Mutating a nanobody against a Sphingomonadaceae peptidase-domain protein

The target was a peptidase S24/S26A/S26B/S26C domain-containing protein from Sphingomonadaceae.

Target sequence: MAAPFGLGDAERYFAIYIPGEAMEPRFRAGERVILDRIKPASINADVVVQLREDSGRSLWTIGRLSARNRSLIELMQYRDRVTSSIPHNKIKQIFPIIGMVDDDA

Starting nanobody, numbered sequentially along the chain: QVQLVESGGALVQPGGSLRLSCAASGFTVRDYVMRWYRQAPGKEREWVAGMNSGSDPTSYEDSVKGRFTISRDDARNTVYLQMNSLKPEDTAVYYCNVYKGGEYWGQGTQVTVSS

Co-folded model of the target and the binder:
């Protein structure tokens, strides 16, 4: 499936729409965030994680990078404070969220 | 097997220049985000520079902007860090890095900037 969230071919930065309520109140569904393709994610940064394609489709998840070791990362989602673990071999890339798109409403 | 080998570290005077090399094997550097980190004695490893896959967007830590340049030679499967206007605070072991199903590091190369 093509990436409908404004992931283009261009430059260092790209934007996506937040796809649900799991990151509230930090990020609300439908808000646009700016991702950095190059800067590495730090512990406690908010990140978008691109998962490795097992079925020919790209899958994505989002969270605060609460832990990282040689085997896995842990992501925390703000609304319910759910923490989940993702093994490195399931991860294609980790993108730090560096800002929000301001639509000047 | 992913392998990264850094070279080019040396003792230089303040204001001097060095070029570091990172020879990669087991993967094609063009297809991945390649990064340089450094670690000064007693400090945590910190990101210095990065280069996106494919096209050439690059990014730098603020303290090295305008002085350091990351580049890539696809034919040699090698990444470089050109370091100009070196300062004593640039003294560190420099590491090449790729994330490919996990973090991979080279052995590091020592850069010492001292009069």

All structures and binding outcomes described here were computed, and none was measured in an experiment.

1. The first round tested Y99F in the nanobody's CDR3, where Tyr99 hydrogen-bonded to the target's His88 and lay against His88 and Ile91. The variant was predicted to bind far worse than the starting design, which remained the current lead. It could not be placed reliably on the target. Phenylalanine lacks only tyrosine's hydroxyl, so the hydrogen bond was probably an important anchor.

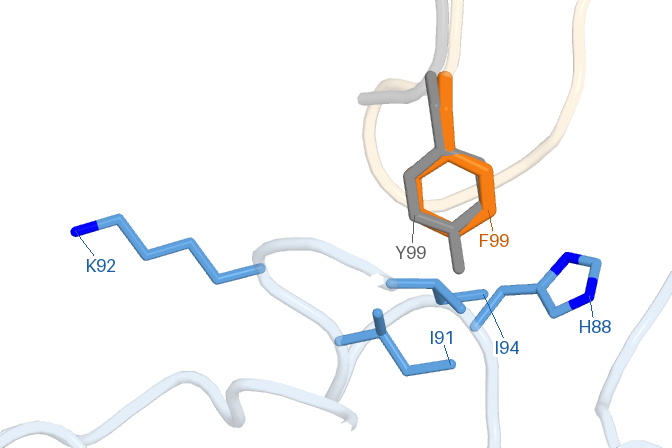
Y99F near target His88, Ile91, Lys92 and Ile94, with the old side chain in gray, the new one in orange and target residues in blue. Only one of the repeated predictions is pictured each time, with dashes for its possible hydrogen bonds; the description keeps to bonds found in a majority of the models.

2. P57W replaced a CDR2 proline that rested against the target's Glu11 and Arg12. The outcome was no real change in predicted binding, and proline stayed. Tryptophan kept those contacts and reached target Gly8, while the nanobody's Val33 picked up target Ile38. Covering more of this largely polar loop apparently brought little benefit.

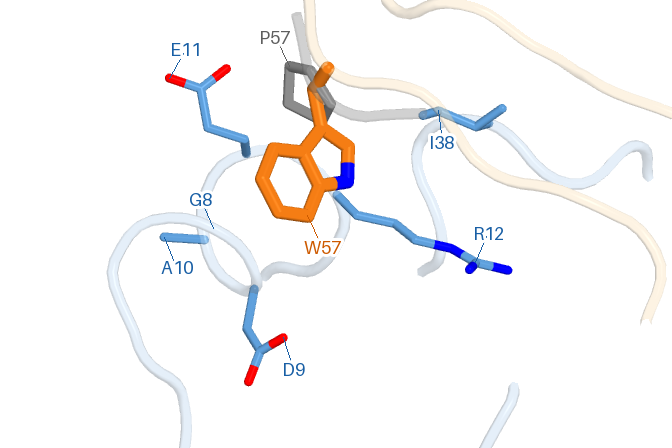
P57W with target Gly8, Glu11, Arg12 and Ile38.

3. N52L changed a CDR2 asparagine that touched the target's Arg37 and Ile38. Predicted binding strength grew, and the variant became the current lead. Leucine held both contacts and added target Glu11, while the nanobody's Pro57 lost its hold on Glu11 and Arg12. Asparagine had made no hydrogen bond to the target, so removing an unpaired amide beside the hydrophobic Ile38 may have helped.

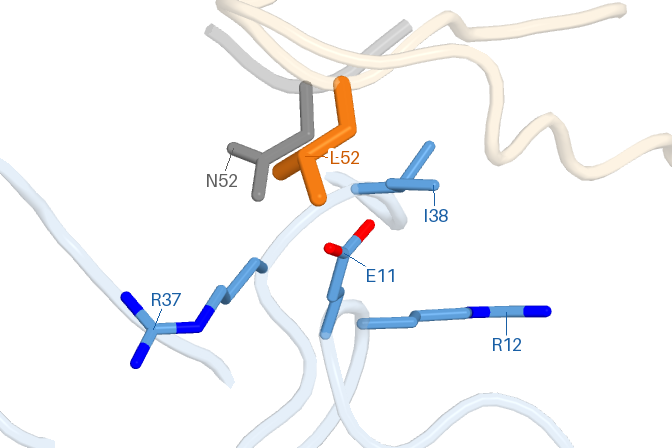
N52L with target Glu11, Arg12, Arg37 and Ile38.

4. S55G+S59L replaced two CDR2 serines. Ser55 hydrogen-bonded to the target's Glu11, and Ser59 hydrogen-bonded to its Arg12 and touched Ile38. Relative to the current lead, the pair made the predicted interaction far weaker and was dropped. No dependable binding arrangement emerged. Leucine may have crowded the space by Arg12 and Ile38, or glycine may have loosened the loop, but the two effects could not be separated.

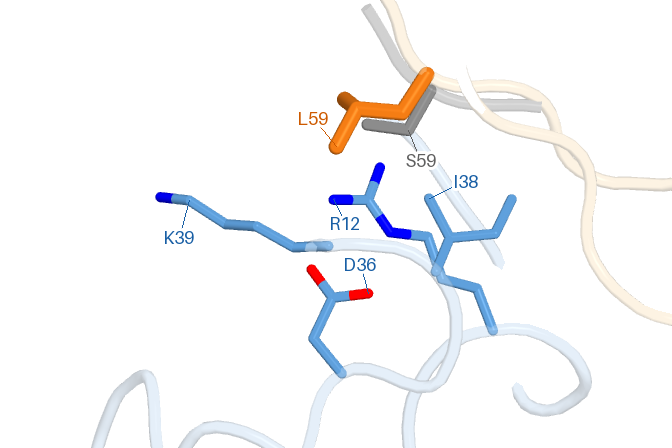
S59L with target Arg12, Asp36, Ile38 and Lys39.

5. P57V altered the CDR2 proline, which by now only grazed the target's Asp9, Glu11 and Ile38. Set against the current lead, the variant showed superior predicted binding and took its place. Valine settled against Glu11. A compact side chain may have suited the nonpolar stem of that glutamate, and removing proline's ring may have let the backbone adjust.

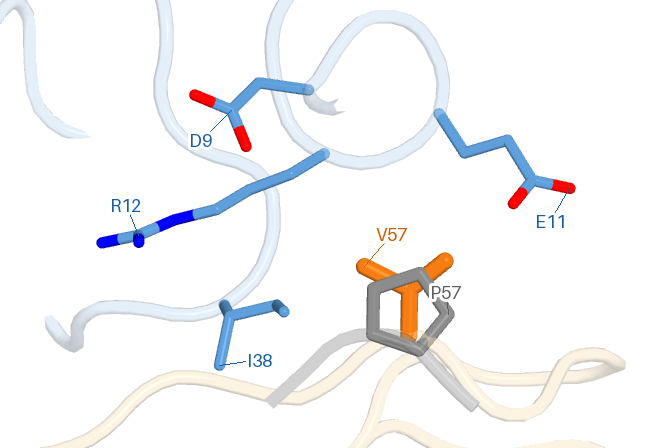
P57V with target Asp9, Glu11, Arg12 and Ile38.

6. L52G removed the CDR2 side chain lying against the target's Glu11, Arg37 and Ile38. Predicted binding held, and the current lead kept its leucine. Glycine scarcely reached Ile38, but the nanobody's Val33 and Val57 both gained contact with it. These neighbors seemed to compensate, suggesting that it mattered more to cover Ile38 than to do so from position 52.

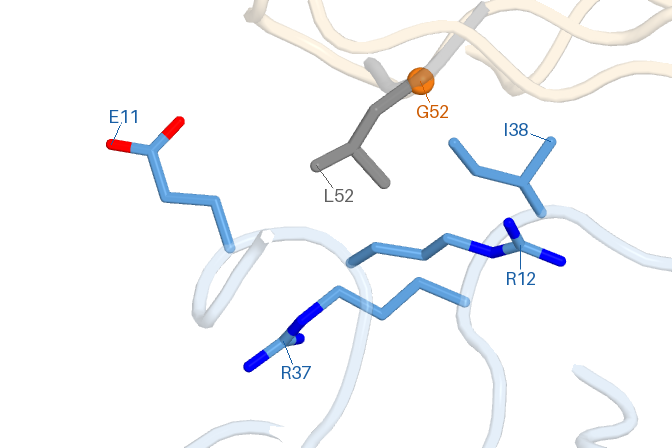
L52G with target Glu11, Arg12, Arg37 and Ile38.

7. R35I+Y99S changed residues in CDR1 and CDR3. Arg35 hydrogen-bonded to the backbone of the target's Ile38 and leaned on Pro40, while Tyr99 bonded to target His88 and touched His88, Ile91 and Ile94. This variant was predicted to bind far worse and was discarded. Its position on the target was uncertain. Isoleucine's side chain cannot hydrogen-bond and serine is much shorter than tyrosine, but because changing Tyr99 alone had already been so costly, the share due to R35I remained unknown.

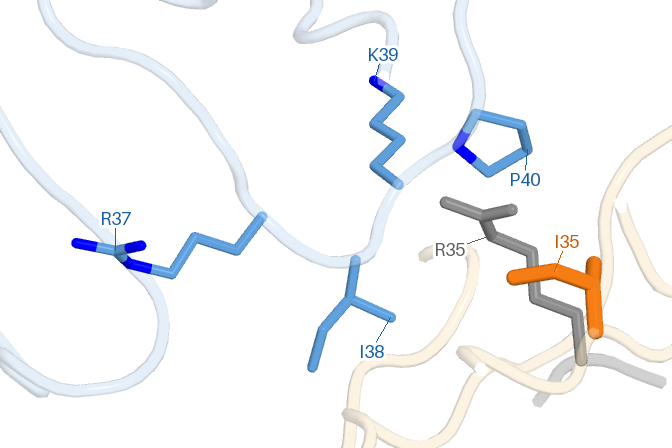
R35I with target Arg37, Ile38, Lys39 and Pro40.

8. V57Y substituted the CDR2 valine that contacted the target's Glu11. The outcome was a loss of predicted binding, so valine stayed. Tyrosine hydrogen-bonded to target Asp9 and spread across Asp9, Glu11, Arg12 and Ile38, and the nanobody's Ser55 gained a bond to Glu11. The richer contacts did not explain the loss, though stripping water from charged groups may have cost more than the bonds returned.

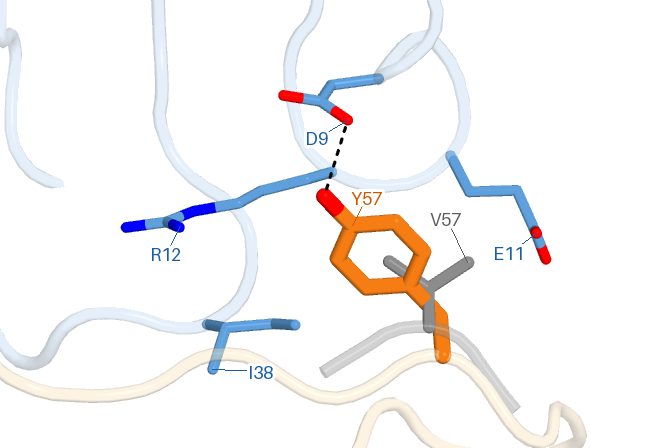
V57Y with target Asp9, Glu11, Arg12 and Ile38.

9. G101H added a side chain to a CDR3 glycine that only skimmed the target's His88, Asn89 and Ile91. Predicted binding strength persisted at about the same level, and the mutation was not kept. Histidine met the target's Arg52 and hydrogen-bonded to the backbone of Ile91. Those contacts may merely have replaced interactions with water.

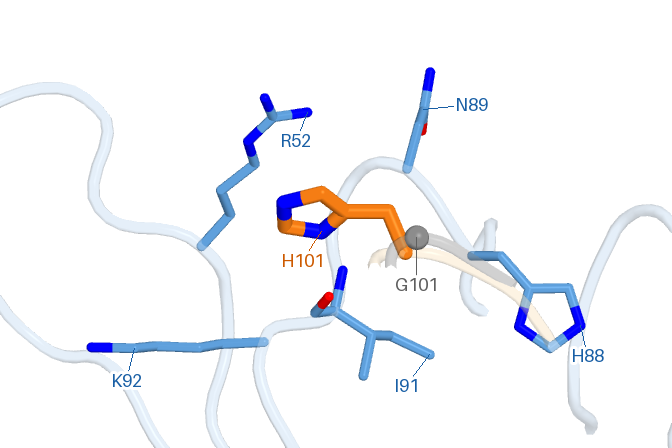
G101H with target Arg52, His88, Asn89, Ile91 and Lys92.

10. T58F replaced a CDR2 threonine in marginal contact with the target's Ile38. Compared with the current lead, it made the predicted interaction weaker and was set aside. Phenylalanine came no more firmly into contact with Ile38, so the contacts offered no explanation. Threonine may simply have supported the local backbone better.

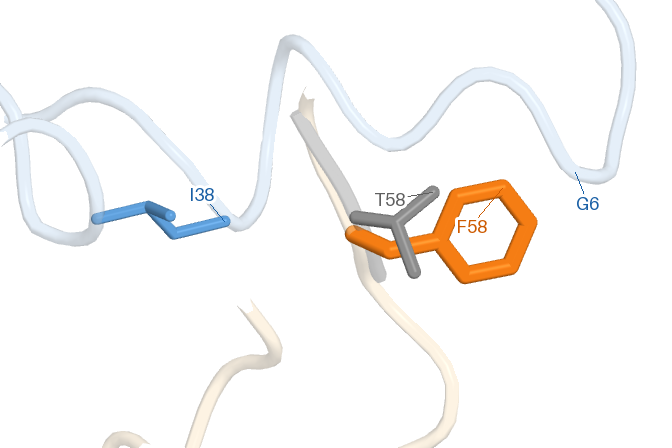
T58F with target Gly6 and Ile38.

11. Y99L returned to the CDR3 tyrosine, with its bond to the target's His88 and its contacts with His88, Ile91 and Ile94. Against the current lead, predicted binding proved far inferior, and tyrosine was retained. Leucine touched only Ile94. Hydrophobicity alone seemed insufficient at a site where tyrosine also supplied reach and a polar tip.

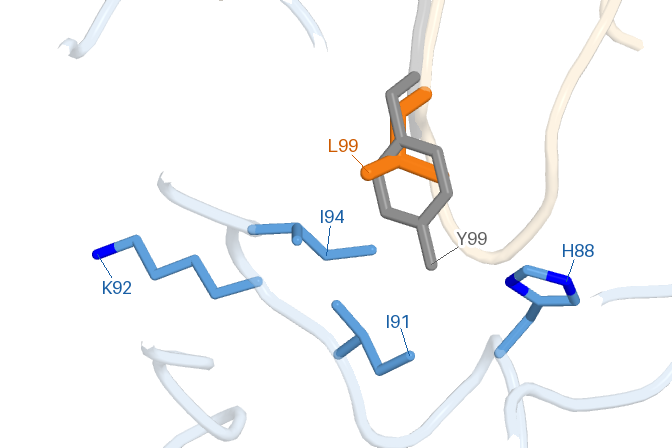
Y99L with target His88, Ile91, Lys92 and Ile94.

12. L52V shortened the CDR2 leucine that spanned the target's Glu11, Arg37 and Ile38. Predicted binding worsened, and leucine stayed. Valine kept only Ile38, and no neighbor gained a contact. Since glycine had been tolerated, size alone could not be the reason. Valine was perhaps too short to replace leucine yet too bulky to let neighboring residues close in.

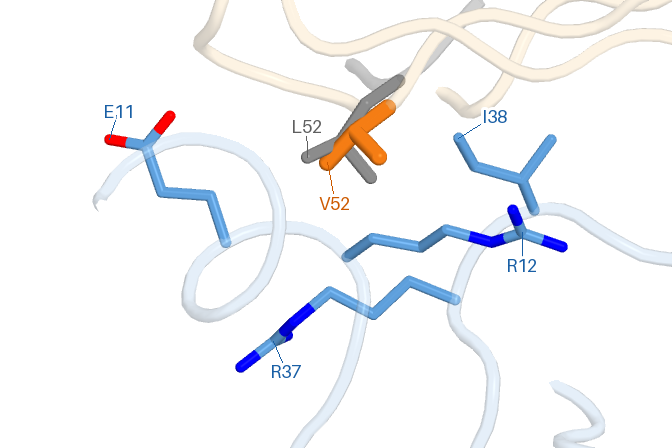
L52V with target Glu11, Arg12, Arg37 and Ile38.

13. Y99Q put glutamine in place of the CDR3 tyrosine that bonded to the target's His88 and rested on Ile91 and Ile94. The variant was expected to bind far worse and was not carried forward. Glutamine lost His88 and only brushed target Ile91, Lys92 and Ile94. A flexible polar group was apparently no substitute for one held on a rigid ring.

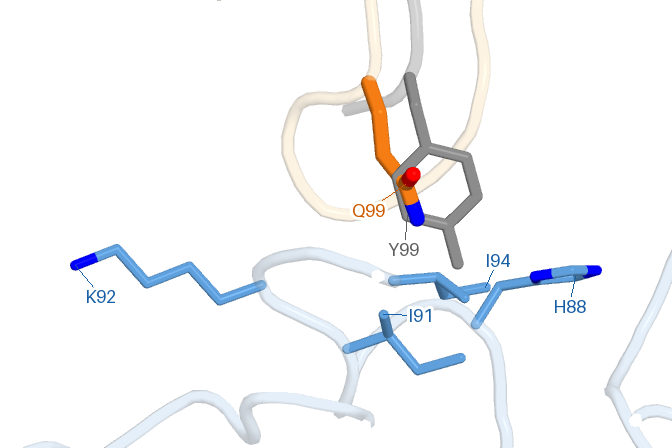
Y99Q with target His88, Ile91, Lys92 and Ile94.

14. Y99W+G102N changed two CDR3 residues: the tyrosine engaging the target's His88, Ile91 and Ile94, and a glycine at the fringe of His88. The outcome was a loss of predicted binding, and the current lead stood. Tryptophan lay against His88 and Ile91 and bonded to the Ile91 backbone but lost Ile94, while Asn102 touched and hydrogen-bonded to His88. Keeping both a ring and a bond to His88 may explain why the loss was milder than with other Tyr99 replacements, though neither mutation was tested alone.

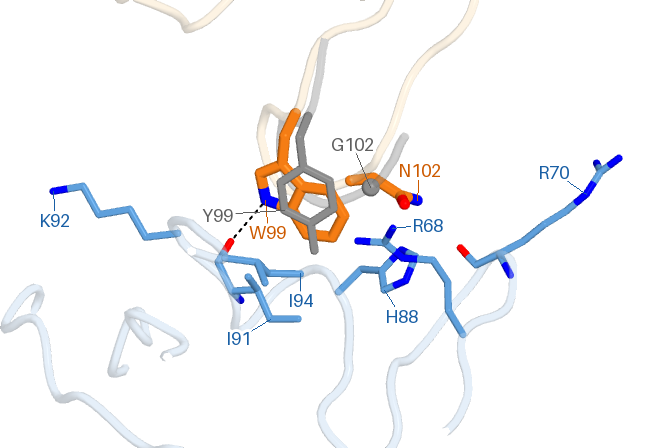
Y99W+G102N with target His88, Ile91, Lys92 and Ile94.

15. R30S+S59A paired a change at Arg30 in CDR1, which had no lasting target contact, with one at Ser59 in CDR2, which hydrogen-bonded to the target's Arg12 and touched Arg12 and Ile38. Predicted binding strength grew, making this the current lead. Ser30 stayed clear of the target, Ala59 kept both contacts without the bond, and the nanobody's Val33 gained Ile38. The serine's bond was evidently dispensable here. Alanine may have fitted more snugly, or removing Arg30's charge may have helped indirectly, so neither could be credited alone.

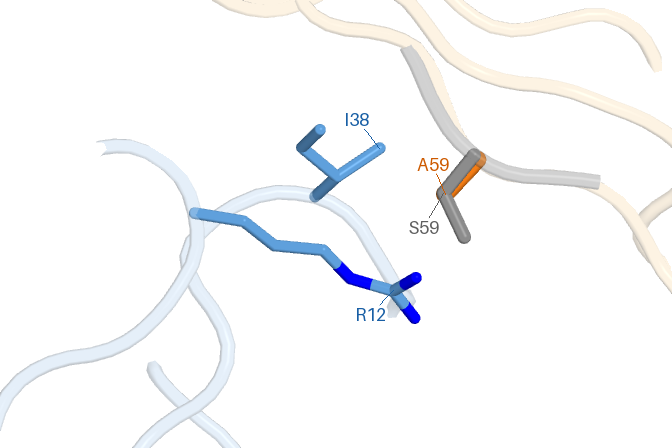
S59A with target Arg12 and Ile38.

16. V33P replaced the CDR1 valine now resting on the target's Ile38. Relative to the current lead, it made the predicted interaction weaker, and valine was kept. Proline lost Ile38 and made only glancing contact with target Arg37 and Gln93. The likely cost was reduced cover of Ile38, perhaps along with backbone strain.

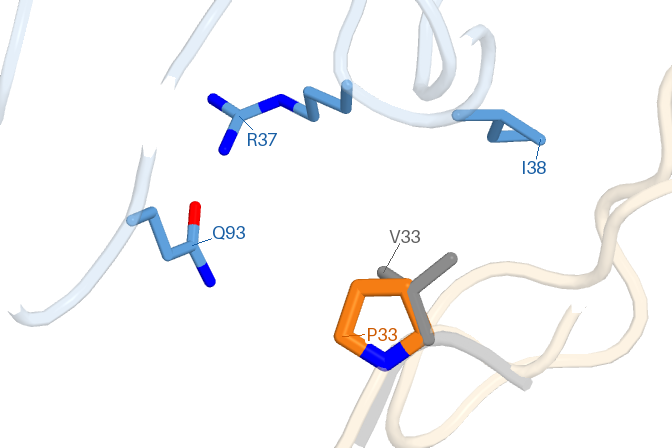
V33P with target Arg37, Ile38 and Gln93.

17. S55Q lengthened a CDR2 serine that by now only just reached the target's Glu11. Its predicted binding was indistinguishable from that of the current lead, which stayed unchanged. Glutamine likewise only grazed Glu11, and the nanobody's Val57 lost its contact there. A longer polar side chain seemed to offer nothing at this edge.

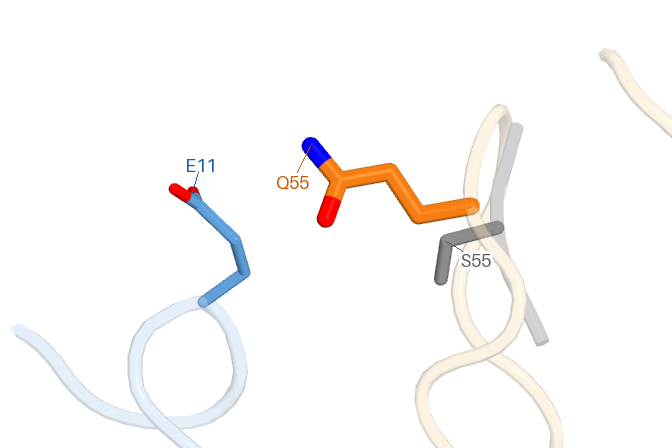
S55Q with target Glu11.

The best design overall carried R30S+N52L+P57V+S59A. It was predicted to bind far better than the starting nanobody, with a confidently modelled interface.

Final sequence: QVQLVESGGALVQPGGSLRLSCAASGFTVSDYVMRWYRQAPGKEREWVAGMLSGSDVTAYEDSVKGRFTISRDDARNTVYLQMNSLKPEDTAVYYCNVYKGGEYWGQGTQVTVSS

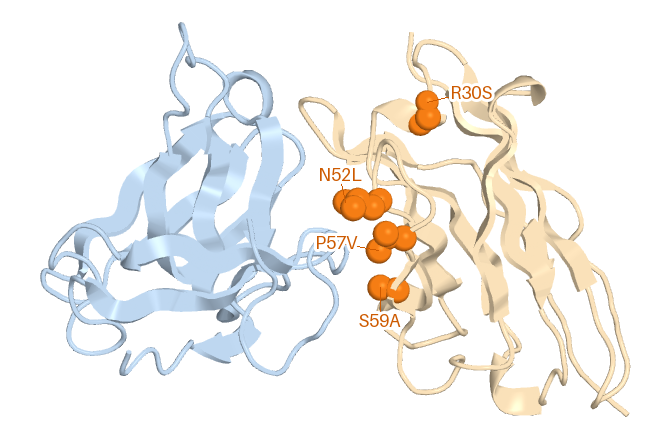
The final complex, with the target in pale blue, the nanobody in pale orange and the side chains that differ from the start as orange spheres.

Taken together, the predictions favored a binder that held two patches of this target. At target His88, Ile91 and Ile94, they favored tyrosine at nanobody position 99, offering a ring for the isoleucines and a hydroxyl for the histidine. Every variant lacking it fared worse. At target Ile38, they favored small to medium nonpolar side chains: Val33, Leu52 and Ala59, with Val57 against nearby Glu11. Alongside these, the nanobody's Arg35 bonded to the Ile38 backbone and joined framework Tyr37 and Trp47 around target Pro40, with Trp47 also touching Lys39. None of those three was changed alone, so their individual importance remained untested.

The predictions argued against proline at nanobody position 33, valine at 52, tyrosine at 57 and phenylalanine at 58, and less conclusively against combining glycine at 55 with leucine at 59. Extra hydrogen bonds at the margins brought no predicted gain. What they favored was an intact tyrosine anchor and a close, compact fit around the target's Ile38.